The target is a phage gp6-like head-tail connector protein from an unclassified Gilliamella, or possibly one domain of it: MIVDLEIMKQHLSIDNDLTIHDKLIKSYIQAAHKHIENELNSKIVTSSEQISECGSKKVIYFDESLRQAVYLIVTHWFENRGIISVGNNVNKLPMAVDVLLFPYREHFIG

The starting design is a 66-residue minibinder: SDEEDRELLKKMMYENPELAERLQKFILEKMSGESDKEKLIKSIVNWAKNQGFTDEEIKLVKKALT

Structure prediction before any mutation:
Amino acid sequence: MIVDLEIMKQHLSIDNDLTIHDKLIKSYIQAAHKHIENELNSKIVTSSEQISECGSKKVIYFDESLRQAVYLIVTHWFENRGIISVGNNVNKLPMAVDVLLFPYREHFIG
Amino acid sequence: SDEEDRELLKKMMYENPELAERLQKFILEKMSGESDKEKLIKSIVNWAKNQGFTDEEIKLVKKALT
């Protein structure tokens, strides 16, 4: 996983000894990873050796901005995990995610 | 509404991509170093004024961080 479970639990203020959410948090980390790749139409890599596995998709290196985006996304899903929403508002990610991802987006000028 | 504000934020960033990149780098620096929300907001507002953000843009940035 691109983010350590223990570090993500610290961000959520969950004691490392409390393991009842571990599977859920791992699933959210993996889902946040895929969500970012889909939003950016890109593959995230942690080393140059992974580039050959990416095919024709744009490759981006995992960095601190993407790490913070994962933290925000997982935190949002975790804090809202028990809420059933009929509208759009509860399921929308924090606007800070849009700012953190913006430099990686493809921009069409003119 | 939150949906309208999100669209305005996206429009601001697409219209001035260099400004958006400076904002992203500043937010990233402050998120990794500062945990006091009041200090974080004040720092971003002061920085944004110095960068030439309009009052409307500053309101959107503040909302993105809260």
């Amino acid at each position: 996983m691109i983010v350590d479970l223990e570090i993500m639990k610290q961000h959520l203020s969950i004691d490392n000894d409390l393991t009842i959410h571990d599977k859920l948090i791992k699933s959210y980390i993996q889902a946040a990873h895929k969500h970012i790749e889909n939003e950016l139409n890109s593959k995230i890599v942690t080393s140059s050796e992974q580039i050959s596995e990416c095919g024709s998709k744009k490759v981006i290196y995992f960095d601190e901005s993407l790490r913070q985006a994962v933290y925000l996304i997982v935190t949002h899903w975790f804090e809202n995990r028990g809420i059933i929403s009929v509208g759009n508002n509860v399921n929308k990610l924090p606007m800070a995610v849009d700012v953190l991802l913006f430099p990686y987006r493809e921009h069409f000028i003119g | 509404s939150d949906e309208e504000d999100r669209e305005l934020l996206k429009k601001m960033m697409y219209e001035n991509p260099e400004l958006a990149e400076r904002l992203q780098k500043f937010i990233l620096e402050k998120m990794s170093g500062e945990s006091d929300k009041e200090k974080l907001i004040k720092s971003i507002v002061n920085w944004a004024k110095n960068q030439g953000f309009t009052d409307e843009e500053i309101k959107l940035v503040k909302k993105a961080l809260t």

The site centers on a largely hydrophobic target helix bearing Met95, Val99, Leu100, Phe102 and Pro103, bordered by Glu64, Ser65, Lys92 and Asp98. The binder covers it with helices 1 and 2, plus a little of helix 4. All structures and outcomes here are computed, not measured.

Would p.Tyr14Val with p.Gln24Thr be expected to raise or lower binding relative to the starting design?

Prediction: Lower it, sharply. Binder Tyr14 starts against target Phe102 and His107, while binder Gln24 hydrogen-bonds to target Ser65 and the Leu100 backbone. Both replacements have less reach, but the variant has no reliable pose, and their effects cannot be separated.

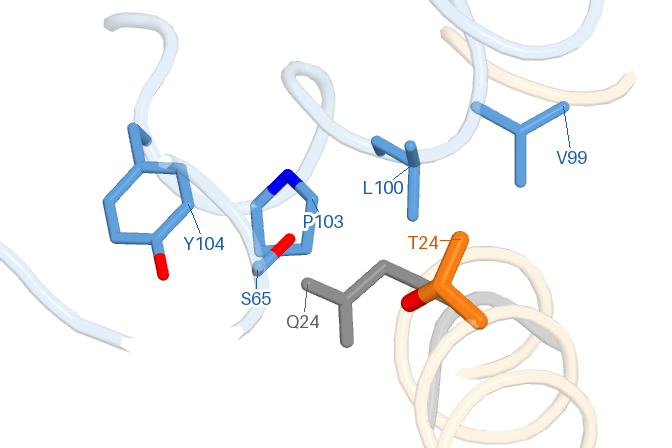
The p.Gln24Thr substitution overlaid on the earlier pose near target Ser65, Val99 and Leu100, with the old side chain gray, the new one orange and target residues blue. Only one of the repeated predictions is pictured each time, with dashes for its possible hydrogen bonds; the text counts only contacts that most of the models share.

Does binding survive p.Gln24Leu intact?

Prediction: No, it weakens greatly, and the binder's placement becomes uncertain. Leucine could cover target Val99, Leu100 and Pro103, as glutamine does, but its side chain cannot hydrogen-bond. That suggests the polar tip matters.

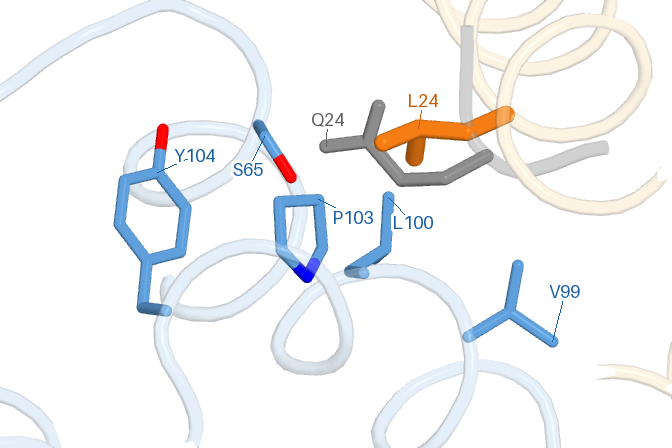
The p.Gln24Leu substitution beside target Ser65, Val99, Leu100 and Pro103.

Would a variant with p.Leu60Ser and p.Ala64Gln bind less well than the starting design?

Prediction: Yes, far less well, with no dependable pose. In binder helix 4, Leu60 grazes target Met95 and Ala64 rests against it. Serine might loosen the binder's core, or glutamine might crowd the methionine.

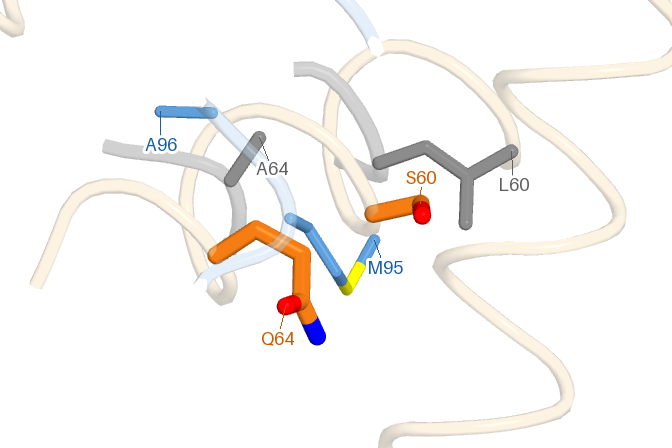
The p.Leu60Ser and p.Ala64Gln substitutions overlaid on the earlier pose by target Met95 and Ala96.

Does p.Leu60Ile damage the interface?

Prediction: Yes, binding likely suffers. Either side chain only brushes target Met95, but binder Tyr14 loses its packing against target Phe102. Isoleucine's branching may shift the binder's helices, although the local contacts offer no explanation.

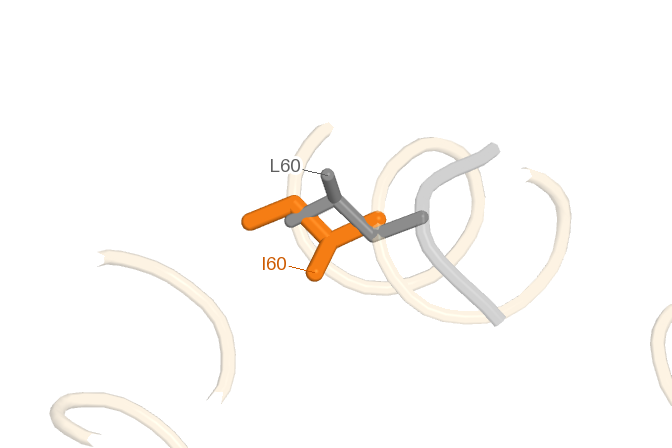
The p.Leu60Ile substitution, with no target residue close enough to draw.

Is the p.Met13Tyr variant a tighter or looser binder than the starting design?

Prediction: Much looser. Binder Met13, in helix 1, fits against target Asp98, Val99 and Phe102. Tyrosine yields no credible pose, perhaps because a rigid ring cannot follow a surface that suits a flexible chain.

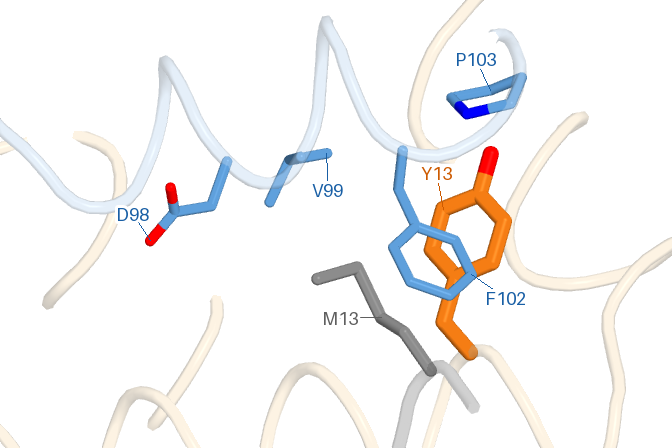
The p.Met13Tyr substitution among target Asp98, Val99 and Phe102.

Would p.Pro17Lys with p.Glu21Leu raise or lower binding?

Prediction: Raise it, most likely. Early in binder helix 2, Lys17 keeps proline's contact with target Phe102 and adds His107. Binder Leu21 keeps glutamate's contact with target Pro103 and adds Phe102. Better coverage of that aromatic ring plausibly helps, even as binder Gln24 loses its hydrogen bond to the target backbone. Neither substitution can take sole credit, and both carry forward in the best design so far.

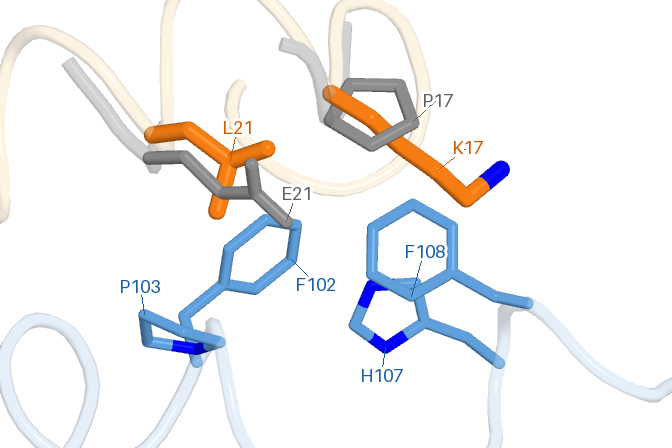
The p.Pro17Lys and p.Glu21Leu substitutions around target Phe102, Pro103 and His107.

Does binding survive p.Asp2Tyr intact?

Prediction: Yes, and it improves. At the start of binder helix 1, aspartate hardly reaches target Met95. Tyrosine lies against target Lys92, Leu93 and Met95 and hydrogen-bonds to the Leu93 backbone. Binder Arg6 gives up that backbone bond and gains a salt bridge to target Glu39, though it also nears the positive Arg105. The broader contact may explain the gain, and Tyr2 is kept.

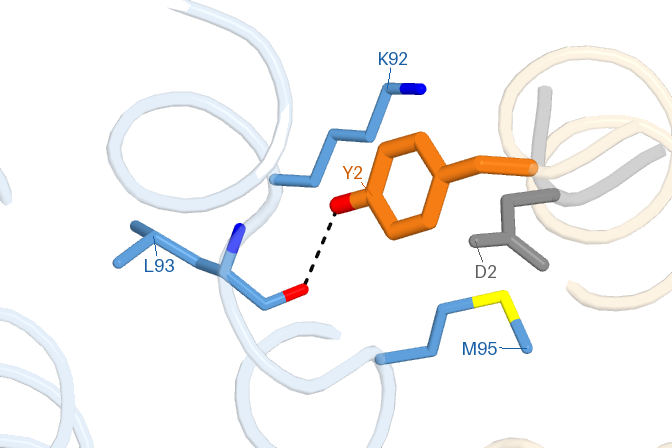
The p.Asp2Tyr substitution beside target Lys92, Leu93 and Met95.

Would the p.Tyr14Ser variant bind less well than the best design so far?

Prediction: No, about as well. By now binder Tyr14 only skims target Phe102, and serine does the same, so the ring seems dispensable. The substitution is not adopted.

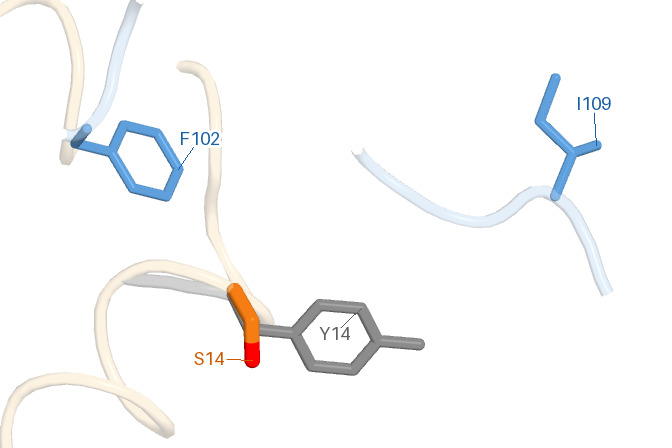
The p.Tyr14Ser substitution near target Phe102 and Ile109.

Does p.Ala64Gly harm the interface?

Prediction: Yes, binding likely suffers. Binder Ala64 presses on target Met95 and makes a backbone hydrogen bond with Ala96. Glycine bonds to both target backbones but loses the packing. The missing methyl group, or a floppier helix 4, may outweigh the extra bond.

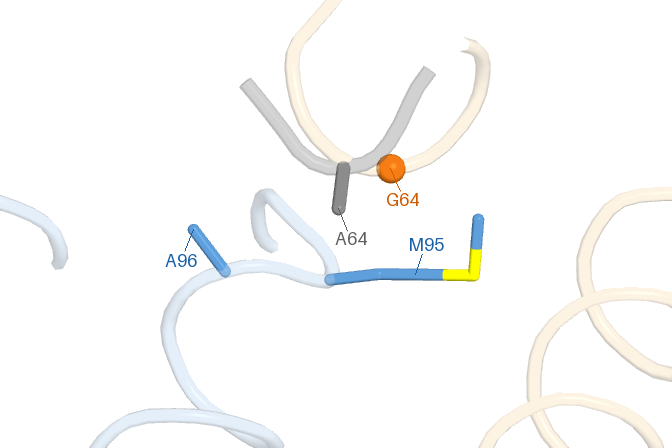
The p.Ala64Gly substitution next to target Met95 and Ala96.

Is a variant with p.Tyr2Leu and p.Glu3Lys tighter or looser than the best design so far?

Prediction: Far looser. Binder Leu2 still meets target Lys92 and Met95 but loses tyrosine's packing and hydrogen bond at Leu93. Binder Lys3 lacks even glutamate's faint contact with target Lys92, and binder Arg6 loses its bridge to target Glu39. Repulsion between the lysines could contribute, but neither substitution is tested alone.

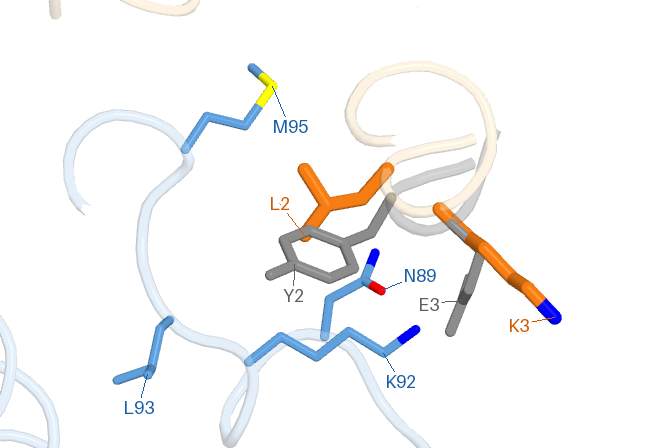
The p.Tyr2Leu and p.Glu3Lys substitutions by target Lys92, Leu93 and Met95.

Would p.Lys10His with p.Ile27Asp be expected to raise or lower binding?

Prediction: Lower it, by a lot. Binder position 10 trades a glancing contact with target Asp98 for packing against Arg105. Binder position 27 moves from target Val99 to Leu100, and binder Leu9 also leaves Val99. Placing aspartate's charge on a hydrophobic patch is a plausible cost, though histidine may share the blame.

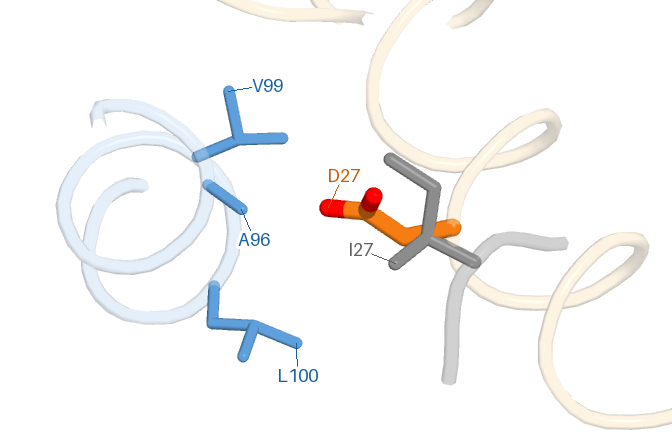
The p.Ile27Asp substitution near target Ala96, Val99 and Leu100.

Does binding come through p.Leu23Arg intact?

Prediction: No, it weakens severely, leaving no trustworthy pose. Leu23, in binder helix 2, sits against target Val99, where a long, charged arginine is probably hard to bury.

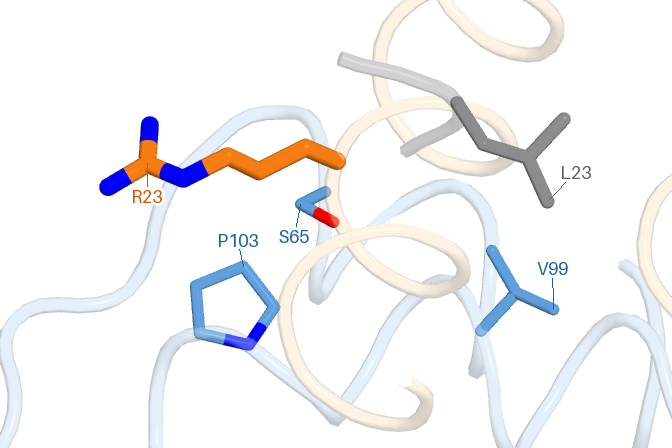
The p.Leu23Arg substitution overlaid on the earlier pose near target Ser65, Val99 and Pro103.

Would a variant with p.Met13Trp and p.Tyr14Ile bind less well than the best design so far?

Prediction: Yes, much less well. Binder Trp13 retains target Phe102 but loses methionine's contacts with Asp98 and Val99, while binder Ile14 makes no lasting contact. Since serine is tolerated at 14 and tyrosine is costly at 13, the bulky tryptophan is the likelier cause.

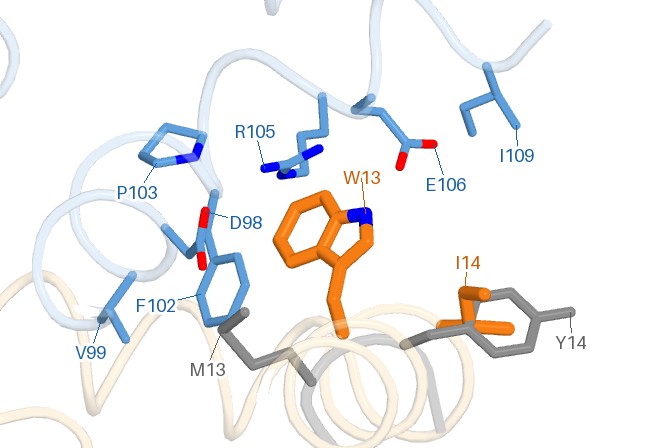
The p.Met13Trp and p.Tyr14Ile substitutions near target Asp98, Val99 and Phe102.

Do p.Leu9Trp and p.Lys17Met together damage the interface?

Prediction: Yes, binding likely suffers badly, and no convincing pose emerges. Binder Leu9 nestles against target Met95 and Val99, where tryptophan may be too large. Binder Lys17 lies along target Phe102, and the effect of replacing it cannot be separated out.

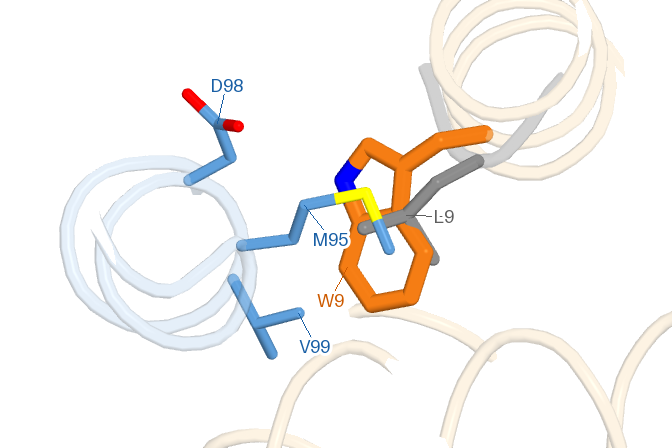
The p.Leu9Trp substitution overlaid on the earlier pose by target Met95, Asp98 and Val99.

Is the p.Ala20Val variant tighter or looser than the best design so far?

Prediction: Looser. Binder Ala20 touches target Phe102, and valine adds Pro103 and Phe108. Yet binder Tyr2 loses its packing on target Leu93 and Met95. Extra bulk at one end of the interface may tilt the binder away at the other.

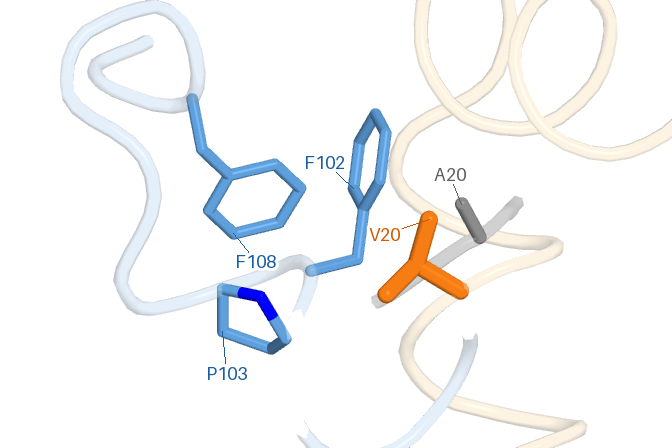
The p.Ala20Val substitution against target Phe102, Pro103 and Phe108.

Would p.Glu3Ser raise or lower binding?

Prediction: Neither; it likely changes little. Binder Glu3 has only a marginal contact with target Lys92 at this stage, so little seems lost when serine makes no stable one. Glutamate stays.

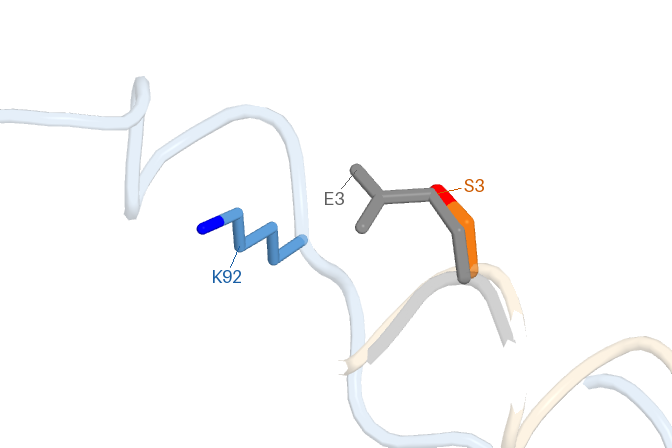
The p.Glu3Ser substitution near target Lys92.

Does binding survive p.Leu28Val intact?

Prediction: Yes, and it improves. In binder helix 2, leucine contacts target Glu64, Ser65 and Gln68, while valine keeps only the first two. A smaller side chain may sit more easily on this polar edge, but the contacts alone do not explain the gain. Val28 carries forward.

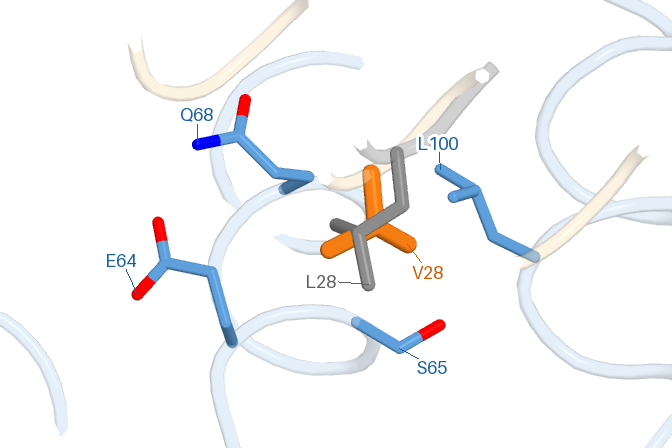
The p.Leu28Val substitution beside target Glu64, Ser65 and Gln68.

Would the p.Tyr2Gln variant bind less well than the best design so far?

Prediction: No, about as well. Binder Gln2 keeps only target Met95, losing Lys92 and Leu93. Neighbors may compensate: binder Glu3 settles against target Lys92, and binder Arg6 takes over the hydrogen bond to the Leu93 backbone. Tyrosine stays, though it appears replaceable.

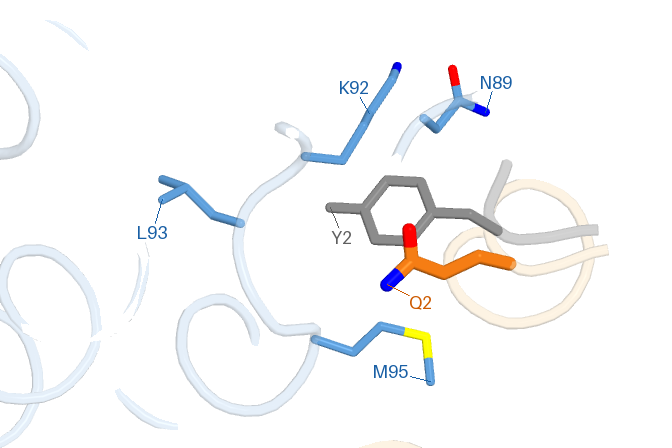
The p.Tyr2Gln substitution by target Lys92, Leu93 and Met95.

The best design overall combines p.Asp2Tyr, p.Pro17Lys, p.Glu21Leu and p.Leu28Val, and is predicted to bind far better than the start, with a confidently modelled interface: SYEEDRELLKKMMYENKELALRLQKFIVEKMSGESDKEKLIKSIVNWAKNQGFTDEEIKLVKKALT

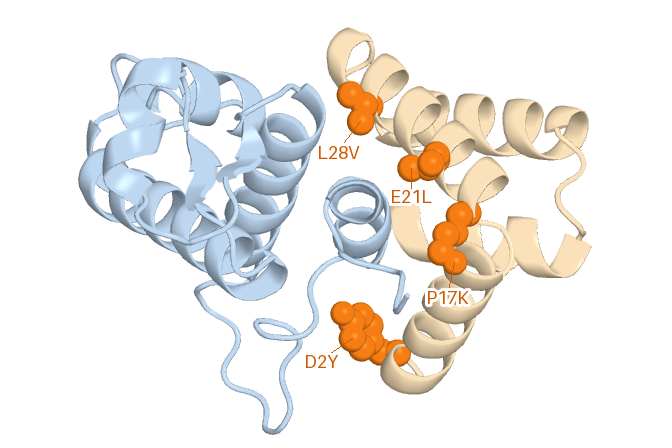
The final complex, with the target pale blue, the binder pale orange and side chains that differ from the start as orange spheres.

For this target, the predictions favor a close hydrophobic fit over Met95, Val99 and Phe102. On the binder, that means medium-sized nonpolar side chains at Leu9, Met13, Leu23 and Ile27, small ones at Ala20 and Ala64, and leucine over isoleucine at 60. Binder Gln24 supplies a hydrogen bond to target Ser65, and the Lys17 and Leu21 pair covers target Phe102. At the edges, valine is favored over leucine at binder position 28, and tyrosine or glutamine suits position 2, while positions 3 and 14 accept serine.

The predictions argue against aromatic rings at binder position 13, leucine at 24, arginine at 23, valine at 20 and glycine at 64. Tryptophan at 9, aspartate at 27 and lysine at 3 are also suspect, although each is seen only alongside another substitution.